Side-chain substitutions in an antibody Fv directed at a Cellvibrionaceae pseudouridine synthase

The site on this pseudouridine synthase from Cellvibrionaceae mixes helices with loops, and nonpolar side chains with charged ones, most of them acidic. A binder must cover the nonpolar surface while paying for any water it strips from charges and backbone groups. All structures and binding outcomes here are computed, and none has experimental support.

Target sequence: MTAVLSILSAIETELKSTQLWSEQRPSDEALASSQPFCIDTLTLPQWIQFVLLERLKHMIKLDTPLPAQCGVAPMAEEYFKPTNDGQRLIALLNELDQVLSRQTTR

Starting Fv: VH: QVQLQQSGGGSVKPGGSLKLSCSASGFDITTAAMSWVRQTPEKRLEWVASMGVGGKIKYPDTVKGRFTISRDTVKNIVYLQMSSLRSEDTAMYYCVRRIFYLYYWGQGTTVTVSS VL: DVLLTQTPLSLPVSLGEQASISCRSSQSLVSSRFGKTLEWYLQKPGQSPKLLIYKASNRASGVPDRFSGSGSGTDFTLKISRVEAEDLGIYYCFQDLHFPLTFGGGTKLEIK

Predicted starting complex, target first:
Amino acid sequence: MTAVLSILSAIETELKSTQLWSEQRPSDEALASSQPFCIDTLTLPQWIQFVLLERLKHMIKLDTPLPAQCGVAPMAEEYFKPTNDGQRLIALLNELDQVLSRQTTR
Amino acid sequence: QVQLQQSGGGSVKPGGSLKLSCSASGFDITTAAMSWVRQTPEKRLEWVASMGVGGKIKYPDTVKGRFTISRDTVKNIVYLQMSSLRSEDTAMYYCVRRIFYLYYWGQGTTVTVSS
Amino acid sequence: DVLLTQTPLSLPVSLGEQASISCRSSQSLVSSRFGKTLEWYLQKPGQSPKLLIYKASNRASGVPDRFSGSGSGTDFTLKISRVEAEDLGIYYCFQDLHFPLTFGGGTKLEIK
């Protein structure tokens, strides 16, 4: 979906421009964590890059129904405390949920 | 395994300077919020500096202009440069890593400011 | 600045008794974005503080279920249902909703 793909691209760009994009993929063990957001093995930017973005792009490629929301923005707000220096990324994550919500009301 | 190894404490006269070090292993310091918290002889805990994941820095007014948090991302070390030290800065200083509710506190290093 | 007032300052107990510690905030610690932004720490003698409770009521990993937190707004409570010797030390509440970040003054839990 063009609107969703556009937001995913903006999230990728933001991670890169703020030096939060990883050049090395985490191990299969780290990605298989049973904890929410893999909080014991991944940083939140890594989880966004290697889990969220990859899953949504894969679902779009396969024309699979997308979720009504991903709910990542609250976790990002906690991640960037106490200085709150991730506000643009958080705004993009909220925008993603808004776009996803519009697509599931059909 | 996450570890925070602190060093650089000591005794100094009022007006003096010290630089505290916090050497991290088991994670990259650019991926977590790093803070300094001090505990006074009266056992009060006071936040004194933070550097967020994106590098944004904050201080309380009590130390602003005298303390500087910084980092060396190659050596994976967080610093607290303290200058114009006063007797009320006497405390145990802790380096603290925060990722969500996963907190790690260093072992602490003592700073004593006295004549 | 947000003032966190803990009562009592010293809490003598016998082993096996219940203990209750209060933390009152000069401003609300509830946020629509962050929820209840109050934490409890325990500092045992000779150790760094360790997180017990986050977001007012959630136990940190490895914390026994005899610890429970409750409260909202400006009034928060930590309870220990059956005090054990390992629970002795100084308890602090902490808030990170309002700048500057602040701790309560501490409550020393000690043997009667």

Numbering runs sequentially along each chain and follows no antibody convention. Binder residues are marked heavy-chain or light-chain, and unmarked residues belong to the target. The starting Fv cannot be placed reliably on the target.

Candidate 1. Light-chain F34Y adds a hydroxyl to a CDR-L1 ring whose contacts are not yet defined. Compared with the starting design, its predicted binding is judged worse. The variant also lacks a dependable pose, so no structural reason can be given, and the substitution is dropped.

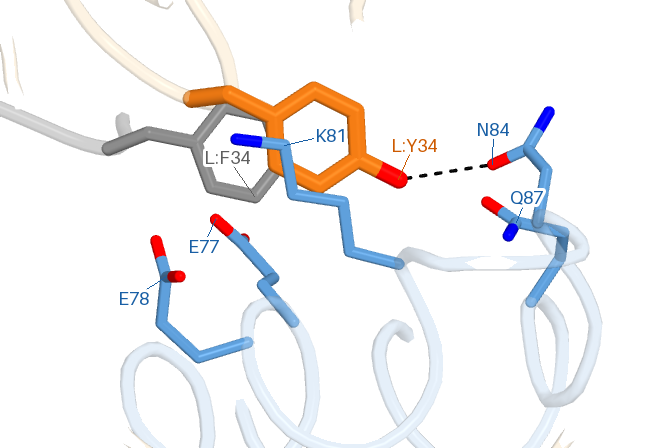
Light-chain F34Y with target E77, E78 and K81; in close-ups the old side chain is gray, the new one orange and target residues blue. The close-ups each come from a single predicted structure, whose polar contacts are dashed; a bond that most other predictions lack is treated as absent in the text.

Candidate 2. Heavy-chain G54Y puts an aromatic ring on a CDR-H2 glycine, again without known contacts. Should it be adopted, the target is expected to be held more tightly. A defined pose emerges, with the tyrosine against T18, L20, F80, D85 and G86, hydrogen-bonding to E14 and, through its backbone, to D85. The ring probably anchors the loop by covering nonpolar surface that glycine cannot reach. It is carried forward.

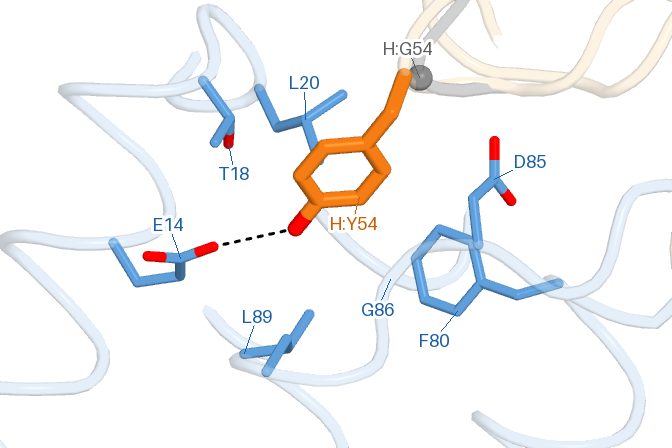
Heavy-chain G54Y with target E14, T18, L20, F80, D85 and G86.

Candidate 3. Heavy-chain S50G removes a CDR-H2 side chain that only grazes T83. Applied to this binder, it is predicted to be detrimental to binding. The pose becomes uncertain, which so light a contact hardly explains, although glycine may loosen the base of the loop. Serine stays.

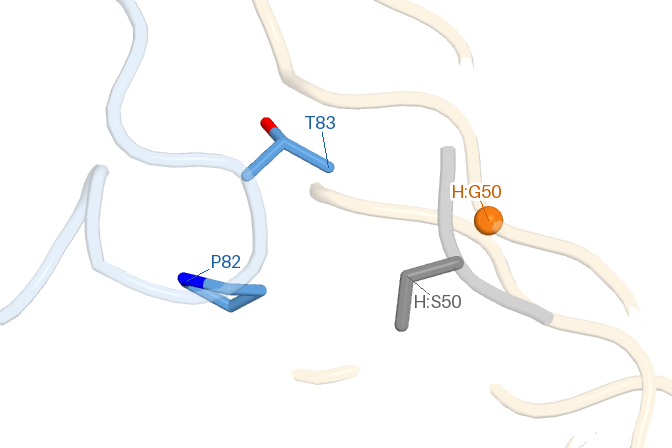
Heavy-chain S50G with target P82 and T83.

Candidate 4. Heavy-chain G52I, Y54R and F100Y are combined with light-chain F34I. Heavy-chain G52 brushes T83 and D85, and heavy-chain Y54 covers the L20 and F80 patch. In CDR-H3, heavy-chain F100 meets I39, L44, M75, E78 and Y79, while light-chain F34 rests on E77 and K81. With the best design so far as the baseline, the set sharply lowers predicted affinity. No reliable pose remains. Loss of the tyrosine ring is a plausible cause, but the substitutions cannot be separated, and none is kept.

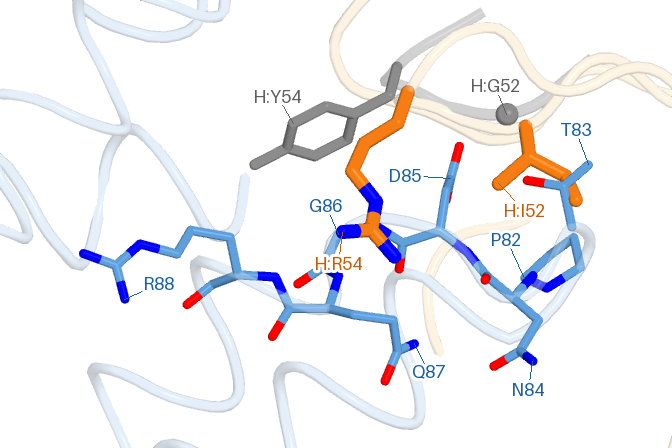
Heavy-chain Y54R and G52I, superimposed on the earlier design's pose, with target P82 to R88.

Candidate 5. Heavy-chain F100W enlarges the ring that lies among I39, L44, M75, E78 and Y79. This binder is predicted to outbind the best design so far by a wide margin. Tryptophan leaves E78, reaches F37, keeps the other contacts and hydrogen-bonds to the backbone of L42. The indole probably fills this nonpolar pocket more fully, and it has an NH donor that phenylalanine lacks. CDR-H2 also gains backbone hydrogen bonds to D85. The substitution is retained.

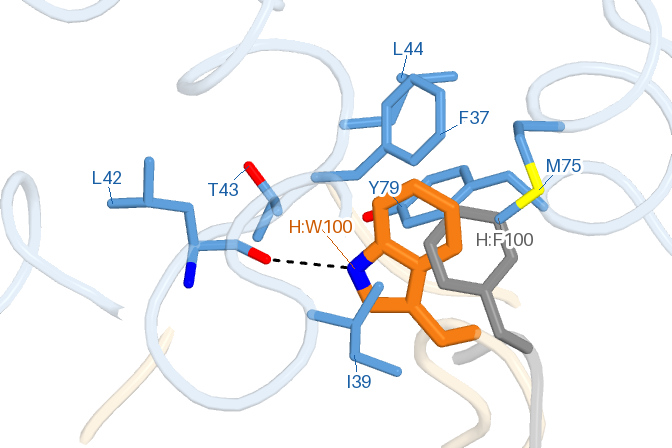
Heavy-chain F100W with target F37, I39, L42, L44, M75 and Y79.

Candidate 6. Heavy-chain L102R replaces a CDR-H3 leucine that now has no persistent contact. Set against the best design so far, its modelled binding is judged better. Arginine lies along D40 and T41 and hydrogen-bonds to the backbone of I39 and L42. Its length and donor groups appear well suited to this loop's carbonyls, and no salt bridge is seen. Heavy-chain Y101 gains a hydrogen bond to E78, while heavy-chain R98 loses those to the E78 and Y79 backbone. Arginine is carried forward.

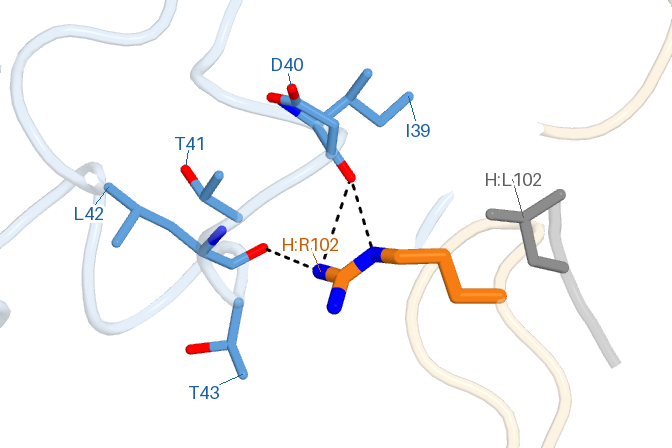
Heavy-chain L102R with target I39, D40, T41 and L42.

Candidate 7. Heavy-chain W100F restores the original ring, replacing an indole that touches I39, L44, M75 and Y79 and bonds to the L42 backbone. Should it be adopted, the target is expected to be held far more weakly. Phenylalanine contacts I39, M75, E78 and Y79 but loses L44 and the hydrogen bond. This mirrors candidate 5 and suggests that the indole's size and donor still matter with heavy-chain R102 present. Tryptophan stays.

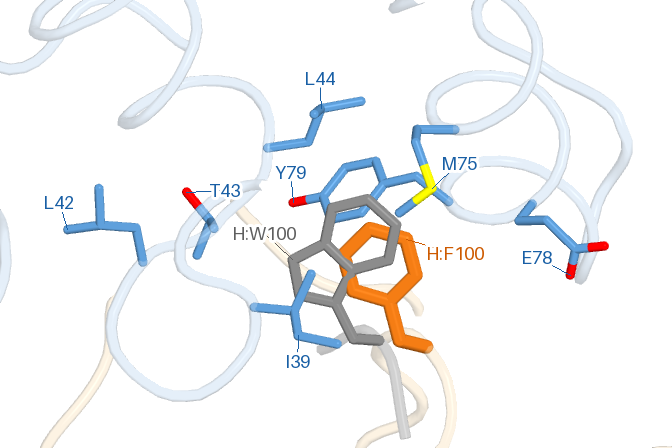
Heavy-chain W100F with target I39, L42, L44, M75, E78 and Y79.

Candidate 8. Heavy-chain T31Q, in CDR-H1, accompanies light-chain S31N, F34R and T37E, in CDR-L1. Heavy-chain T31 bonds through its backbone to Y79. Light-chain S31 has no lasting contact, light-chain F34 lies against E78 and K81, and light-chain T37 grazes K81. Applied together, the substitutions are predicted to benefit binding. Heavy-chain Q31 hydrogen-bonds to the Q19 backbone, and light-chain N31 remains unengaged. Light-chain R34 forms salt bridges with E77 and E78, and light-chain E37 with K81, although each also approaches a like charge. Heavy-chain R98 bonds to the E78 and K81 backbone. Charge matching may help, but no substitution can be credited alone. All four are kept.

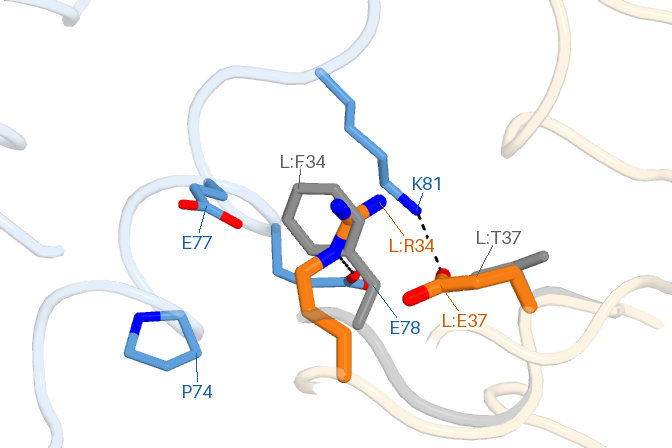
Light-chain F34R and T37E, with the old binder superimposed on the new pose, and target P74, E77, E78 and K81.

Candidate 9. Heavy-chain Q31T, Y54G and R102L revert residues that engage the Q19 backbone, the L20 and F80 patch, and the I39 to L42 loop, respectively. They come with heavy-chain K58H, at a CDR-H2 contact with T83. Relative to the best design so far, the set greatly lowers predicted affinity. Threonine moves to T43, glycine retains only the backbone bond to D85, leucine disengages, and histidine still touches T83. The loss fits candidates 2 and 6, though it cannot be apportioned. The set is discarded.

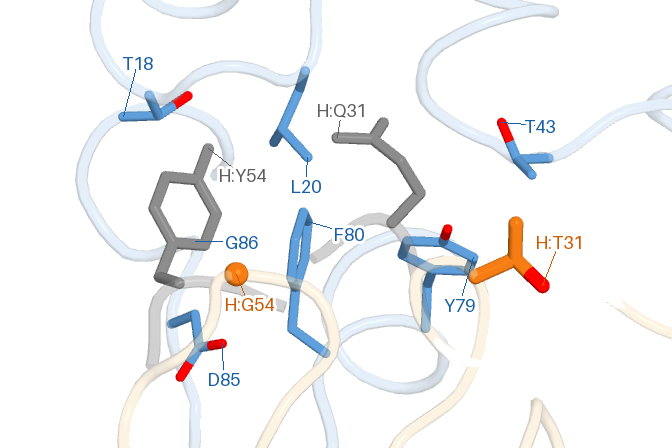
Heavy-chain Y54G and Q31T with target T18, L20, T43, Y79, F80 and D85.

Candidate 10. Heavy-chain S50W introduces a bulky ring where serine now touches P82. This binder is predicted to underperform the best design so far. Tryptophan contacts both P82 and T83, but heavy-chain R98 loses hydrogen bonds to the E78 and K81 backbone, and heavy-chain V53 its bond to D85. The added bulk may displace neighboring contacts, and it is not adopted.

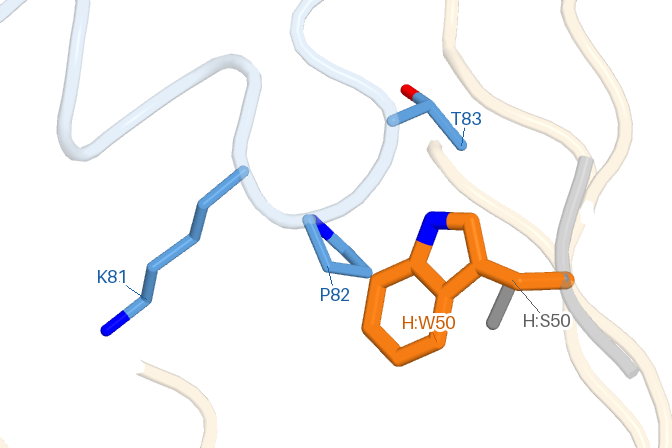
Heavy-chain S50W with target K81, P82 and T83.

Candidate 11. Heavy-chain I99R places a charge at a CDR-H3 position that rests against T43. Compared with the best design so far, its predicted binding is judged much worse. Arginine contacts Y79 instead, while heavy-chain Q31 loses its bond to Q19 and heavy-chain R98 its bond to K81. A long cation beside heavy-chain R98 may disturb the seating of the loop. Isoleucine stays.

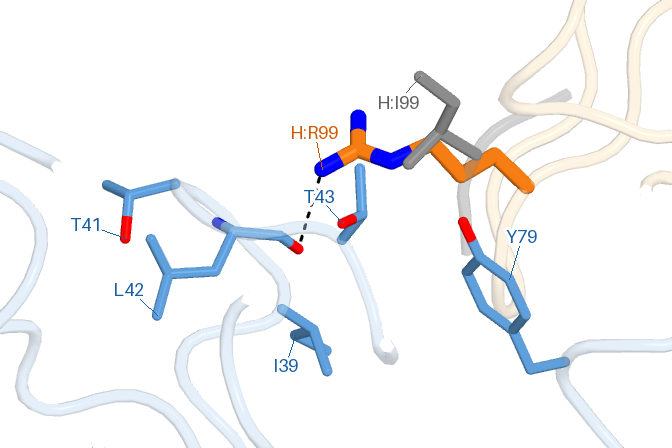
Heavy-chain I99R with target I39, T41, L42, T43 and Y79.

Candidate 12. Heavy-chain G55N adds a polar side chain to a CDR-H2 residue whose backbone bonds to D85. Should it be adopted, the target is expected to be held about as tightly. The bond persists, presumably because it needs no particular side chain. Heavy-chain Y54 gains a hydrogen bond to E14, while light-chain salt bridges to E77 and E78 are lost. Glycine is retained.

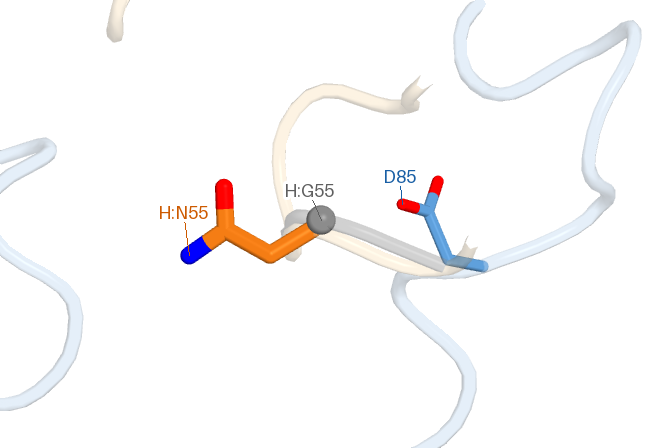
Heavy-chain G55N with target D85.

Candidate 13. Heavy-chain I99A shortens the side chain that meets T43. Applied to this binder, it is predicted to be detrimental to binding. Alanine only skims Y79, heavy-chain Q31 shifts from Q19 toward T43, and heavy-chain R98 loses bonds to E78 and K81. Taken with candidate 11, this suggests that a medium-sized nonpolar residue helps position the surrounding loops. Isoleucine again stays.

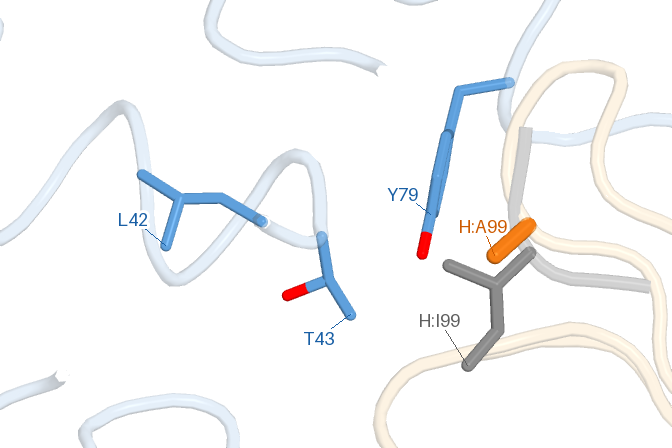
Heavy-chain I99A with target L42, T43 and Y79.

Candidate 14. Light-chain L101N makes a CDR-L3 contact with P82 polar. With the best design so far as the baseline, it leaves predicted affinity roughly unchanged. Asparagine makes no lasting contact, but heavy-chain A33 now touches P82 and may compensate. Heavy-chain R98 again loses its E78 and K81 bonds, so that loss alone is unlikely to explain the weaker predictions above. Leucine is kept.

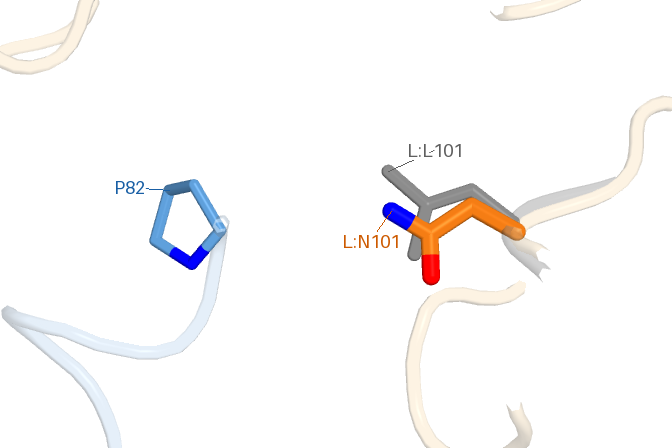
Light-chain L101N with target P82.

Candidate 15. Heavy-chain G55A adds a methyl group at the backbone contact with D85. This binder is predicted to roughly match the best design so far. Alanine merely brushes D85, while heavy-chain Y54 gains the E14 hydrogen bond, as in candidate 12. The position appears to tolerate small side chains without profiting from them, and glycine remains.

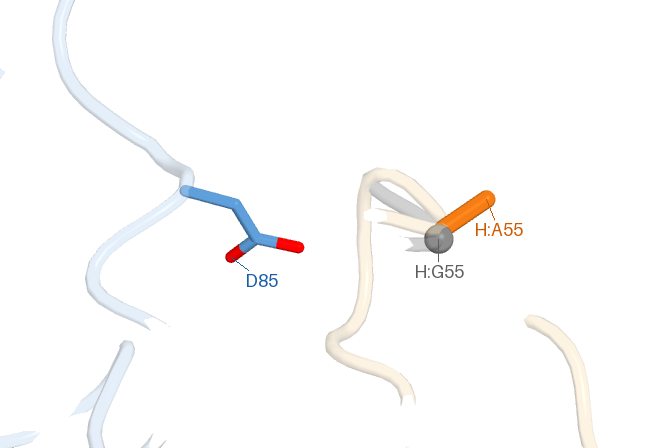
Heavy-chain G55A with target D85.

Candidate 16. Heavy-chain S50E brings a carboxylate to the contact with P82. Set against the best design so far, its modelled binding is judged worse. Glutamate touches P82 and T83 without forming a salt bridge, and light-chain R34 loses its bridge to E77. Sheltering an unpaired charge is probably costly. With glycine and tryptophan also disfavored, the position seems to suit a small, neutral side chain, and serine stays.

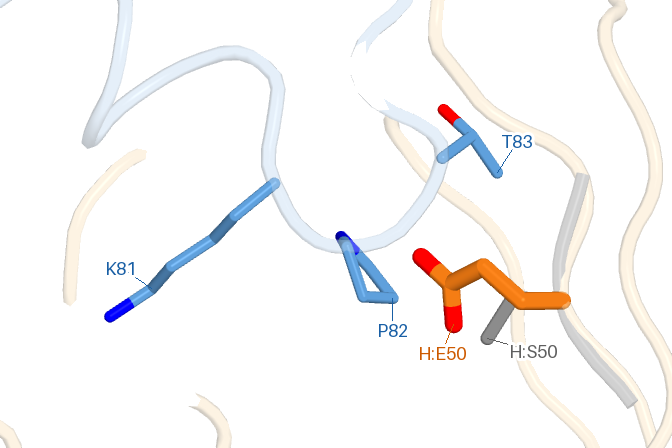
Heavy-chain S50E with target K81, P82 and T83.

Candidate 17. Heavy-chain S50Q, R98T, W100Y and Y101N are made together. The serine touches P82, the arginine bonds to the backbone of E78, Y79 and K81, the tryptophan occupies its pocket, and the tyrosine contacts I39 and bonds to E78. Should the set be adopted, the target is expected to be held far more weakly. Glutamine reaches P82 and T83, threonine only grazes P82, and asparagine bonds to E78 and K81 but leaves I39. The new tyrosine sits in the pocket without the L42 bond. Lost backbone recognition may contribute, but no cause is isolated, and nothing is carried forward.

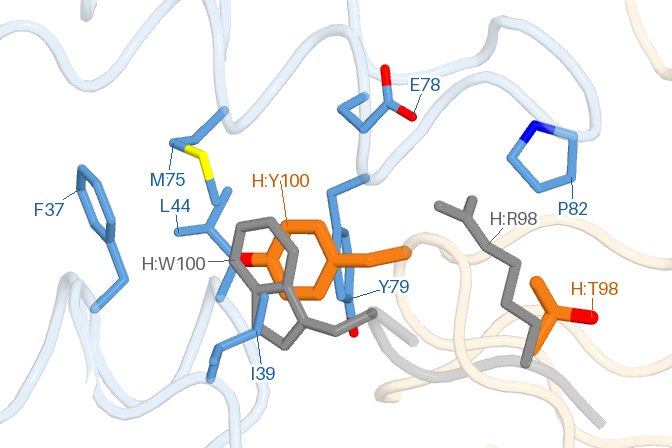
Heavy-chain W100Y and R98T with target I39, L44, M75, E78, Y79 and P82.

Candidate 18. Light-chain R34K exchanges the cation that pairs with E77 and E78 and lies close to K81. Applied to this binder, it is predicted to be about neutral for binding. Lysine still touches both glutamates, but the salt bridges disappear, as does the one from light-chain K55 to E78. These particular pairs therefore seem to add little, perhaps because water competes for them. Arginine is retained.

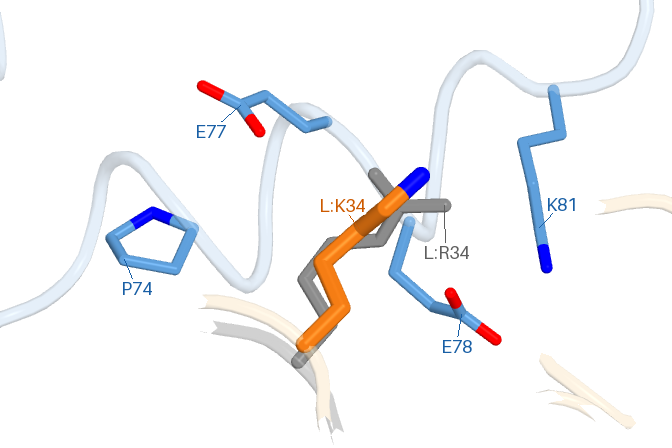
Light-chain R34K with target P74, E77, E78 and K81.

The best design overall is candidate 8, which carries heavy-chain T31Q, G54Y, F100W and L102R and light-chain S31N, F34R and T37E. Its interface is modelled with confidence, and its predicted binding is far better than that of the starting Fv.

Final Fv: VH: QVQLQQSGGGSVKPGGSLKLSCSASGFDITQAAMSWVRQTPEKRLEWVASMGVYGKIKYPDTVKGRFTISRDTVKNIVYLQMSSLRSEDTAMYYCVRRIWYRYYWGQGTTVTVSS VL: DVLLTQTPLSLPVSLGEQASISCRSSQSLVNSRRGKELEWYLQKPGQSPKLLIYKASNRASGVPDRFSGSGSGTDFTLKISRVEAEDLGIYYCFQDLHFPLTFGGGTKLEIK

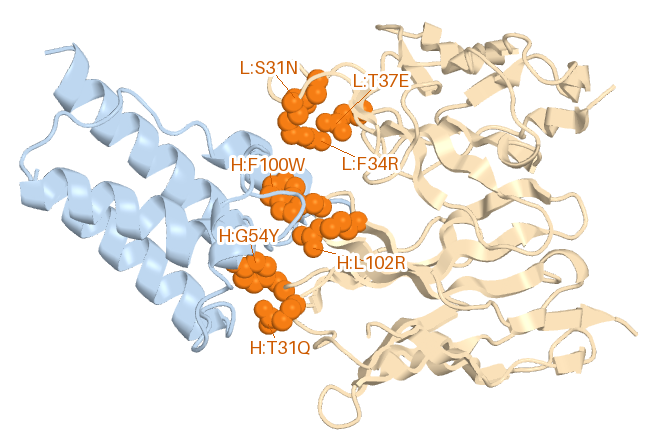
The final complex, with the target pale blue, the binder pale orange and side chains that differ from the start as orange spheres.

The predictions favor an interface carried by three heavy-chain side chains. Position 100 needs a large aromatic with a hydrogen-bond donor, tryptophan, to fill the pocket of I39, L44, M75 and Y79 and engage the L42 backbone. Position 54 favors tyrosine over the T18, L20 and F80 patch, with the CDR-H2 backbone bonding to D85. Position 102 favors a long donor, arginine, along the I39 to L42 loop. In support, heavy-chain position 99 prefers isoleucine against T43, and heavy-chain position 50 prefers serine beside P82.

Complementary light-chain charges facing E77, E78 and K81 are compatible with the best predicted binding, as is heavy-chain Q31, but their individual value is unresolved. The conservative or small substitutions tested at heavy-chain 55 and light-chain 34 and 101 in this final design are tolerated. The predictions argue against shrinking the ring at heavy-chain 100, introducing arginine or alanine at heavy-chain 99, and placing glycine, bulk or negative charge at heavy-chain 50.